The binder covers a largely hydrophobic patch on a bacterial type II toxin of the RelE/ParE family, where the C-terminal helix lies beside a few strands and the N-terminal segment, with lysines and glutamates around the rim. The binder is a 123-residue nanobody.

Target: MKFIETKHLLGQIHSLNERFPKIDHDWQDFEETFSVQLGISLGEGVYKFRCKNSSIPTGKSGGFRIIVKVFENKVLPLMIYSKTDISNVSKVQIITALKKVLEEL

Starting nanobody: QVQLQESGGGLVQAGGSLRLSCAASGQTSSIIVMGWFRQAPGKEREFVALIFIDDGSTYYADSVQGRFTISRDNAETTVYLQMNSLKPEDTAVYYCAAYGLSSESGLTLDVYWGQGTQVTVSS

The two are predicted to dock like this:
Amino acid sequence: MKFIETKHLLGQIHSLNERFPKIDHDWQDFEETFSVQLGISLGEGVYKFRCKNSSIPTGKSGGFRIIVKVFENKVLPLMIYSKTDISNVSKVQIITALKKVLEEL
Amino acid sequence: QVQLQESGGGLVQAGGSLRLSCAASGQTSSIIVMGWFRQAPGKEREFVALIFIDDGSTYYADSVQGRFTISRDNAETTVYLQMNSLKPEDTAVYYCAAYGLSSESGLTLDVYWGQGTQVTVSS
């Protein structure tokens, strides 16, 4: 599966880097180990994933979450966030993320 | 390059309906998303509706949900916006947008815009 690069996602990674300096490595590892079967379906080709947060000392509770839209053999990343910043993602937040991804091209 | 041609705009009374069309031509095989945006006088351009070409999934702004329907013609790269129960606040220039995978890498998106079609809803 190939990942589509967007300014919106790169901006989110850059913002999180201020608190989580190893996020670029964690993102690259997520891309390299990506499998749709590891995600939770949110419907309409949208999936949620856990991503390791190497910048925190312990536990998966502070890990990253990644929301993607999958179509054909491509992956469009919509969001990356820390679980401590957002506990649950709503359909409205997913639609808002998609709009921002497409508007910020 | 992709070219987009909108049609179907016009003047309609509140409560009425219009159907917009957007035909894409050129390098259309790279297009993965098409949609509609609108811009009212003195306002920023805002999202209306999107459709993913491969699976037909659709997304709508809250302000149009349940009133507008985006659809496509599978035989051609043409999308439609059926606008029902129109309100004066729907008055805007409606722009078609297409998002295509870049020909160089296939890993970034290019956006293409139509020139817009005016929709005016009178009370």

None of these binders has been made or assayed, so all structures and binding effects are computed predictions. Numbering runs sequentially along each chain rather than following an antibody scheme. Mutations are always in the nanobody, and each variant is built on and compared with the running best, initially the starting design.

## Variant 1

Phe52Asn/Tyr59His is predicted to be strongly deleterious. In CDR2, Phe52 rests against the target's Lys69, Phe71 and Leu98, and Tyr59 also meets Leu98. The variant cannot be placed reliably, plausibly because smaller, polar side chains cover this patch poorly.

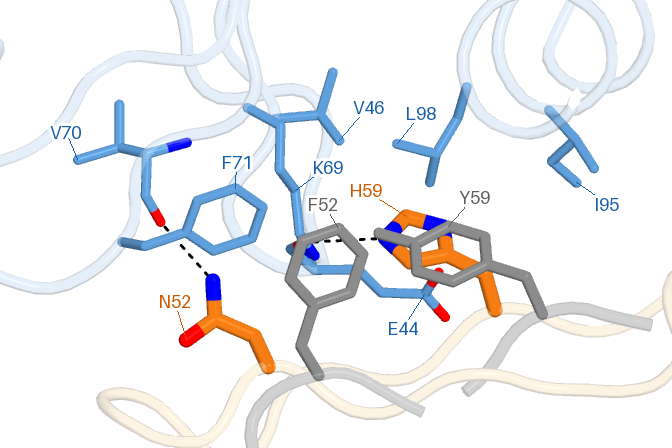
Phe52Asn/Tyr59His near target Lys69, Phe71 and Leu98, with old side chains gray, new ones orange and target residues blue. In every panel, a dashed line is a polar contact in that particular model; the text goes by what most predictions agree on, which may be fewer bonds.

## Variant 2

Phe52Val/Asp54Gln lowers predicted affinity. Asp54, also in CDR2, touches the target's Phe71 and Glu72 and hydrogen-bonds to the Glu72 backbone, despite their like charges. Glutamine removes that charge while valine gives up the ring at 52, but the uncertain pose leaves their effects unresolved.

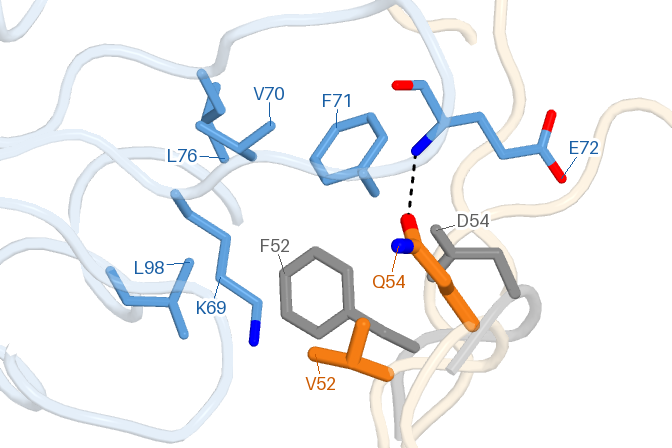
Phe52Val/Asp54Gln near target Lys69, Phe71, Glu72 and Leu98.

## Variant 3

With Tyr99Val/Leu107Thr, predicted affinity is lower. In CDR3, Tyr99 covers the target's Leu102 and Leu105, while Leu107 touches Lys2 and pairs backbone to backbone with Glu5. No dependable pose emerges; both replacements offer less nonpolar surface, which may matter.

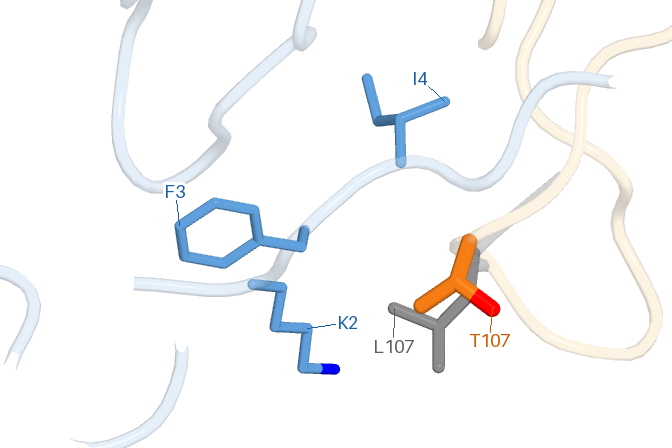
Leu107Thr beside target Lys2, Phe3 and Ile4.

## Variant 4

Tyr59Arg alone is predicted to be strongly deleterious. The new contacts cannot be trusted, but a flexible cation is probably a poor substitute for a ring lying on the target's Leu98, especially with Lys69 nearby.

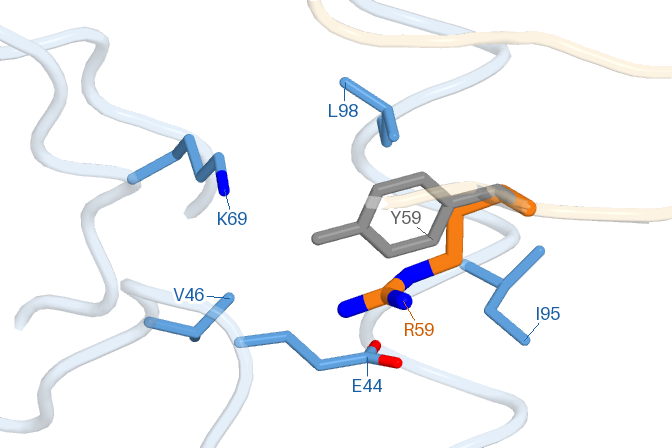
Tyr59Arg laid onto the earlier design's pose, near target Glu44, Lys69 and Leu98.

## Variant 5

Asp54Glu/Tyr99Pro is predicted to be deleterious, and its placement is uncertain. Glutamate keeps a negative charge by the target's Glu72, while proline removes the ring covering Leu102 and Leu105 and constrains the backbone. Either could be responsible.

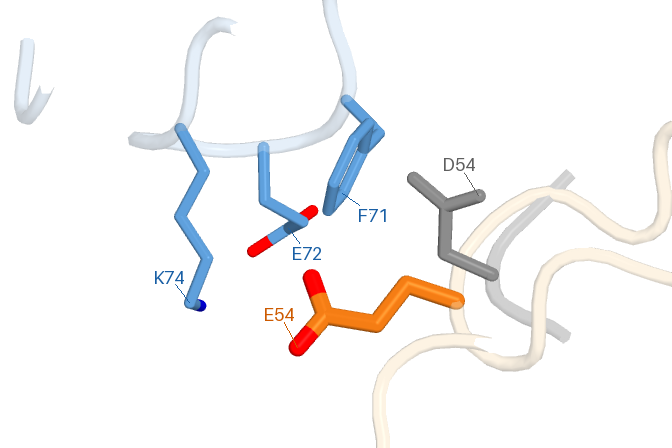
Asp54Glu near target Phe71, Glu72 and Lys74.

## Variant 6

For Phe52Val/Leu109Gly, predicted affinity is much lower. Leu109 in CDR3 bridges the target's Ile4 and Leu105, and glycine has no side chain to do so. The model finds no convincing pose, perhaps because both CDR2 and CDR3 lose hydrophobic bulk.

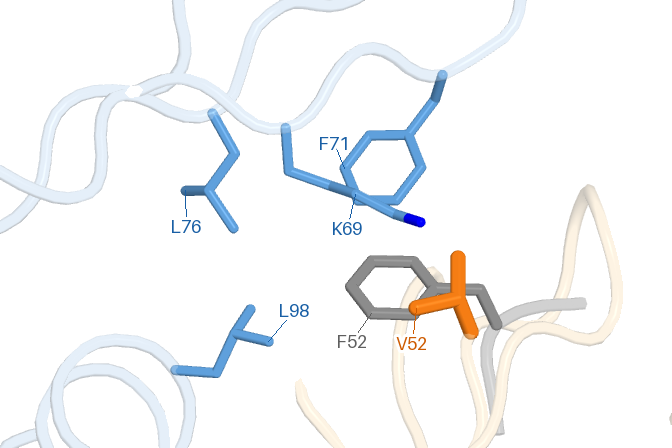
Phe52Val near target Lys69, Phe71, Leu76 and Leu98.

## Variant 7

Tyr59Ala/Leu109Ile gives lower predicted affinity. Alanine removes the ring from the target's Leu98, and isoleucine changes the branching of the side chain facing Ile4 and Leu105. With the pose again unreliable, neither mutation can be singled out.

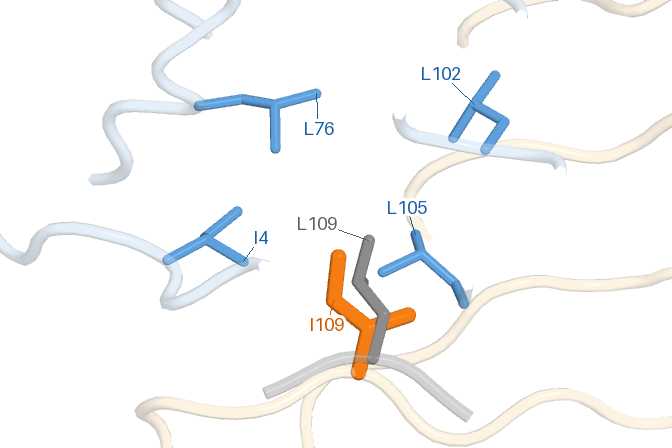
Leu109Ile near target Ile4, Leu76, Leu102 and Leu105.

## Variant 8

Tyr99Phe/Gly106Arg is predicted to be beneficial and becomes the running best. Phe99 keeps the contacts with the target's Leu102 and Leu105. In CDR3, Gly106 only grazed Lys74, whereas arginine forms a salt bridge with Glu5. Reaching Glu5 may help, but the two mutations are not tested separately.

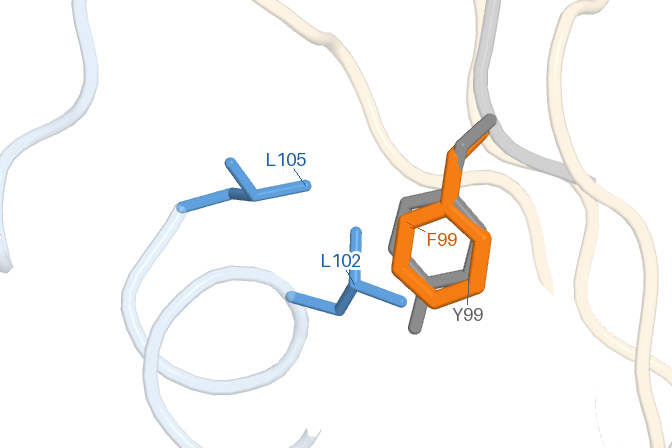
Tyr99Phe against target Leu102 and Leu105.

## Variant 9

Leu101Met is predicted to be deleterious. Both side chains at this CDR3 position touch the target's Ile4 and Lys74, so the contacts do not explain the loss.

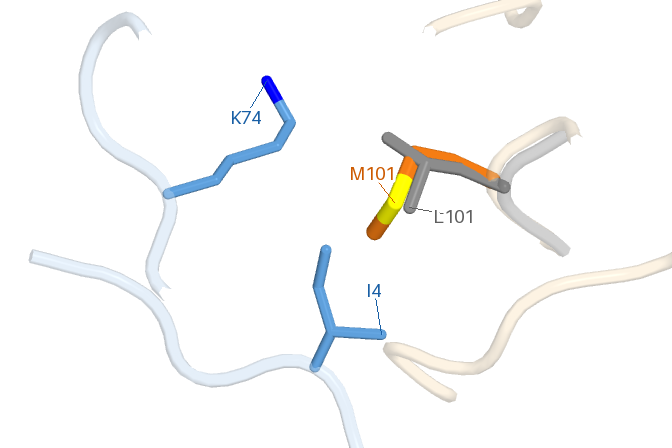
Leu101Met beside target Ile4 and Lys74.

## Variant 10

Predicted affinity is far lower with Leu50Trp/Tyr59Asp. Leu50 in CDR2 sits against the target's Leu98 and Leu102. In the running best, Tyr59 touches Leu98 and also hydrogen-bonds to Lys69 and the Glu44 backbone. The variant has no trustworthy pose; tryptophan may crowd the helix, and aspartate is probably too short to replace tyrosine.

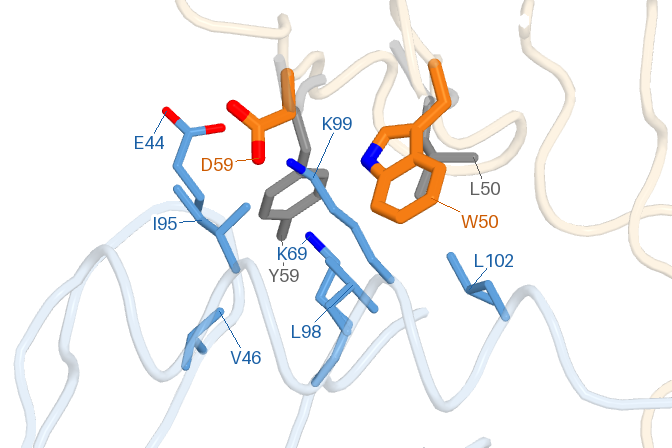
Leu50Trp/Tyr59Asp near target Glu44, Lys69, Leu98 and Leu102.

## Variant 11

Leu109Phe lowers predicted affinity. The ring keeps the target's Ile4 and reaches Thr6, Leu76 and Leu102, but loses Leu105. Leucine's shape apparently suits this spot better, even though the ring finds additional neighbors.

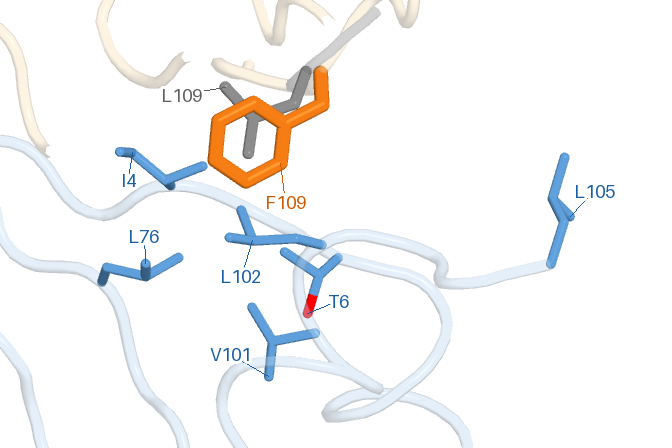
Leu109Phe among target Ile4, Thr6, Leu76, Leu102 and Leu105.

## Variant 12

With Val33Ile/Ser103Pro, predicted affinity is higher, and both mutations are kept. Val33 in CDR1 hardly reached the target's Leu102, but the longer isoleucine settles against it. Position 103 in CDR3 makes no lasting contact either way, though proline could stiffen the loop.

The gain comes despite losses elsewhere: the nanobody's Phe37 leaves Glu103, Leu50 leaves Leu102, and Tyr59 drops its bond to the Glu44 backbone.

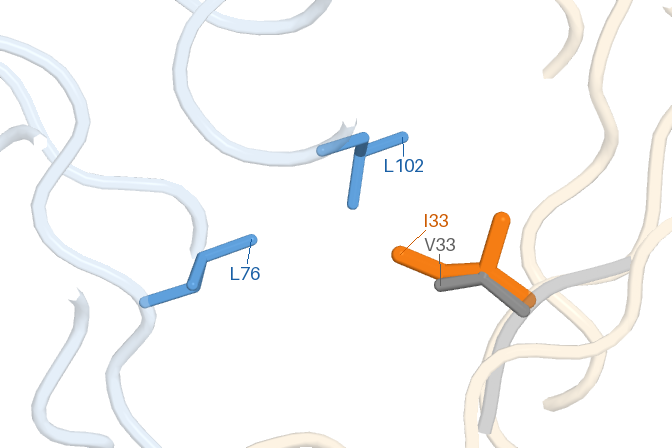
Val33Ile near target Leu76 and Leu102.

## Variant 13

Asp54Ala is predicted to be beneficial and joins the running best. Alanine still touches the target's Phe71 and Glu72 but gives up the hydrogen bond to the Glu72 backbone, while Tyr59 regains its bond to Glu44. Removing an acid from beside a glutamate plausibly outweighs the lost bond.

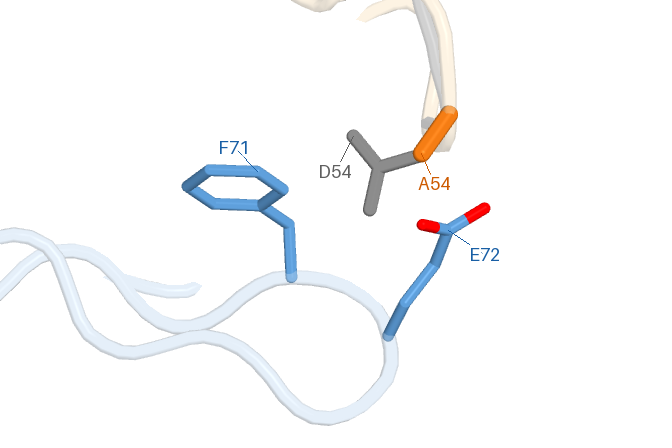
Asp54Ala beside target Phe71 and Glu72.

## Variant 14

Gly100Ala/Glu104Gly/Ser105Pro/Val111Ala raises predicted affinity, and all four CDR3 mutations carry forward. Positions 100, 104 and 105 have no persistent target contact before or after, and 111 still only brushes the target's Leu105. Framework Phe37 returns to Glu103. The contacts explain little here, although a change in loop shape is possible.

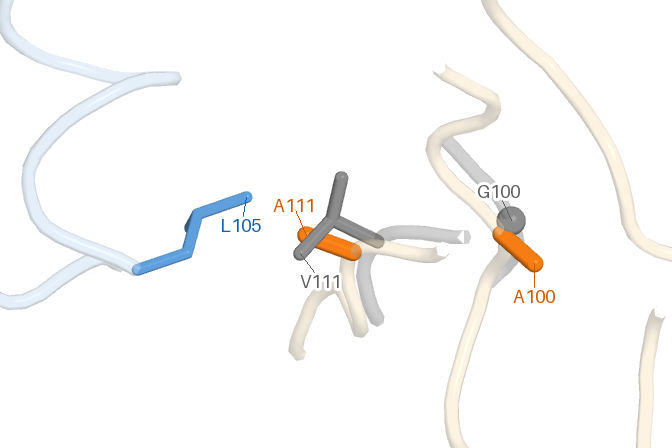
Gly100Ala and Val111Ala with target Leu105.

## Variant 15

Phe99Tyr/Pro105Asp/Arg106Lys/Ala111Pro is predicted to be neutral, so the running best stands. Tyr99 covers the same target leucines, Asp105 stays clear of the target, and Pro111 makes fuller contact with Leu105. Lys106 lies against Glu5 without the salt bridge, and Phe37 loses Glu103. Small gains and losses may cancel.

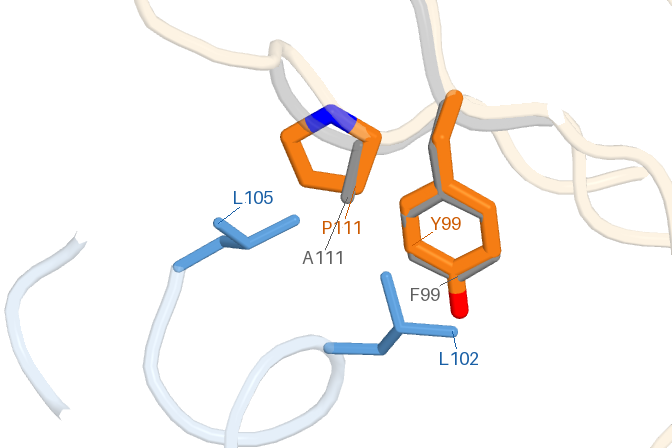
Phe99Tyr and Ala111Pro near target Leu102 and Leu105.

## Variant 16

Phe99Tyr/Arg106Gln leaves predicted affinity about the same and is not adopted. Tyr99 retains the target's Leu102 and Leu105, Gln106 touches Glu5 without a salt bridge, and Phe37 again loses Glu103. This suggests that either ring serves at 99, and that reaching Glu5 from 106 may count for more than charge.

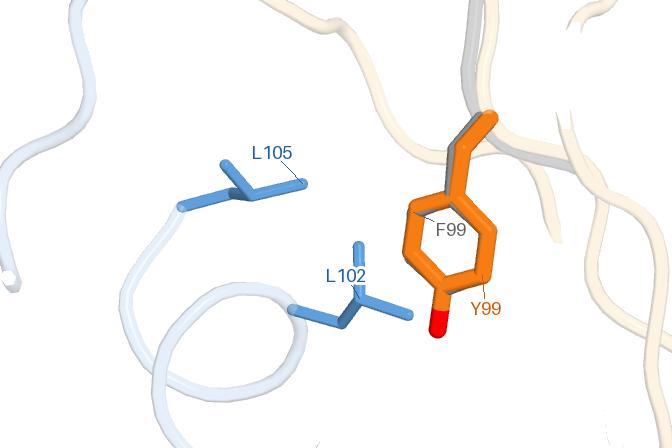
Phe99Tyr against target Leu102 and Leu105.

## Variant 17

Leu50Tyr/Phe99Ile/Leu107Ile/Thr108Ile is predicted to be strongly deleterious. In the running best, Leu50 again touches the target's Leu98 and Leu102; tyrosine keeps only Leu102. Ile99 retains Leu102 and Leu105, and Ile107 keeps Ile4, Lys74 and the Glu5 backbone bond while adding Lys2. Position 108 in CDR3 remains marginal, and Leu101 gains Lys74.

Such modest contact changes do not account well for so large a drop. Poorer fit at 50 or losing the ring at 99 could contribute.

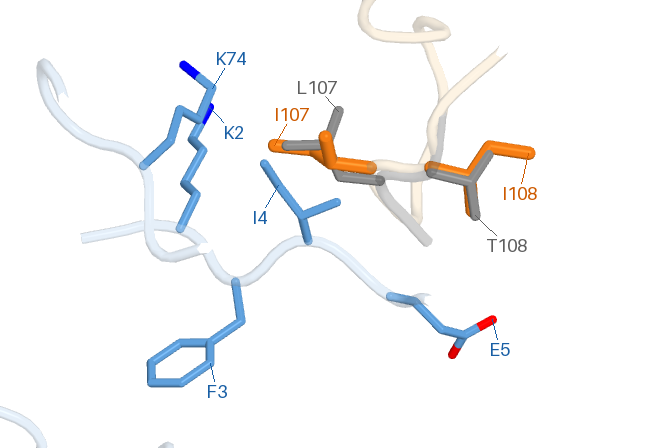
Leu107Ile and Thr108Ile near target Lys2, Ile4, Glu5 and Lys74.

## Variant 18

Predicted affinity is lower for Tyr59Glu/Thr108Ser. Glu59 touches the target's Ile95 but loses Leu98 and the hydrogen bonds to Lys69 and Glu44, and it brings a like charge close to Glu44. Phe52 also loses Phe71, and Phe37 loses Glu103. Ser108 skims Ile4 and Glu5 as threonine did, so position 59 is the likelier cause, consistent with Tyr59Arg.

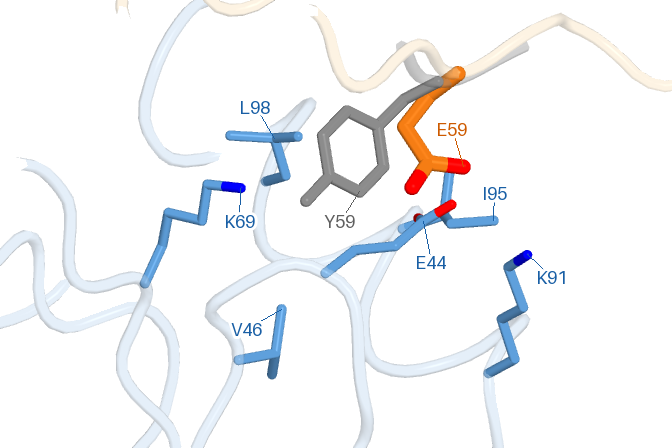
Tyr59Glu near target Glu44, Lys69, Ile95 and Leu98.

## Variant 19

Leu101Tyr is predicted to be neutral and is not kept. Tyrosine holds the target's Ile4 and adds Lys74. Thr108 moves against Glu5, while Arg106 loses its close packing there. The ring seems to fit without offering a net advantage.

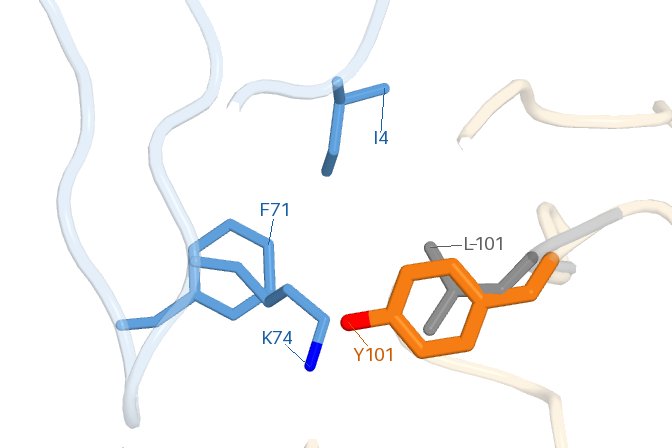
Leu101Tyr near target Ile4, Phe71 and Lys74.

## The resulting design

The best design overall is variant 14, with a confidently modelled interface and much higher predicted affinity than the start. It carries Val33Ile/Asp54Ala/Tyr99Phe/Gly100Ala/Ser103Pro/Glu104Gly/Ser105Pro/Gly106Arg/Val111Ala.

Final nanobody: QVQLQESGGGLVQAGGSLRLSCAASGQTSSIIIMGWFRQAPGKEREFVALIFIADGSTYYADSVQGRFTISRDNAETTVYLQMNSLKPEDTAVYYCAAFALSPGPRLTLDAYWGQGTQVTVSS

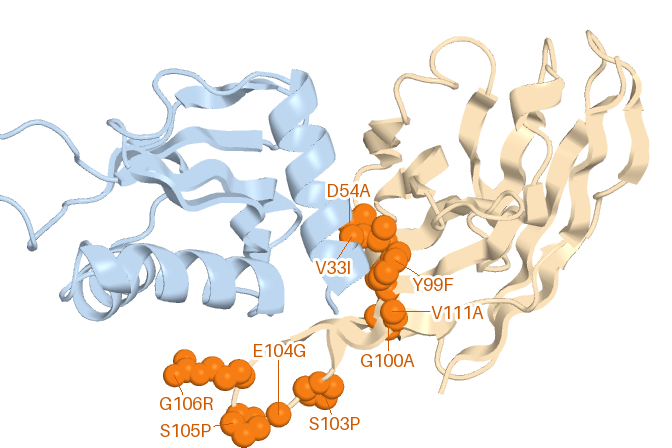
The final complex, with the target pale blue, the binder pale orange and side chains that differ from the start as orange spheres.

## What this target wants

The predictions favor close-fitting hydrophobic cover of the target's helix. The nanobody's Ile33, Leu50 and Phe99 meet Leu102, with Phe99 also reaching Leu105, while framework Phe47 covers Ile95 and Lys99. Phenylalanine or tyrosine appears to work at 99. Leucine is favored at 109, between Ile4 and Leu105, and leucine or tyrosine at 101.

In CDR2, the predictions favor Phe52 against the target's Lys69, Phe71, Leu76 and Leu98, and Tyr59, which combines Leu98 contact with hydrogen bonds to Lys69 and the Glu44 backbone. Every variant replacing either ring fares worse, though only Tyr59Arg isolates the effect. Asp55 and Ser57 also engage Lys69 but are never varied.

At the rim, the models prefer small, uncharged alanine at 54 beside the target's Glu72. Near Glu5 they favor a long polar side chain at 106, with Leu107 supplying the backbone bond.

They argue against charge at 59, an acid at 54, methionine at 101 and phenylalanine at 109. Large aromatics at 50 and shrinking 52, 99 or 109 also look unfavorable, though that evidence comes only from combined mutations.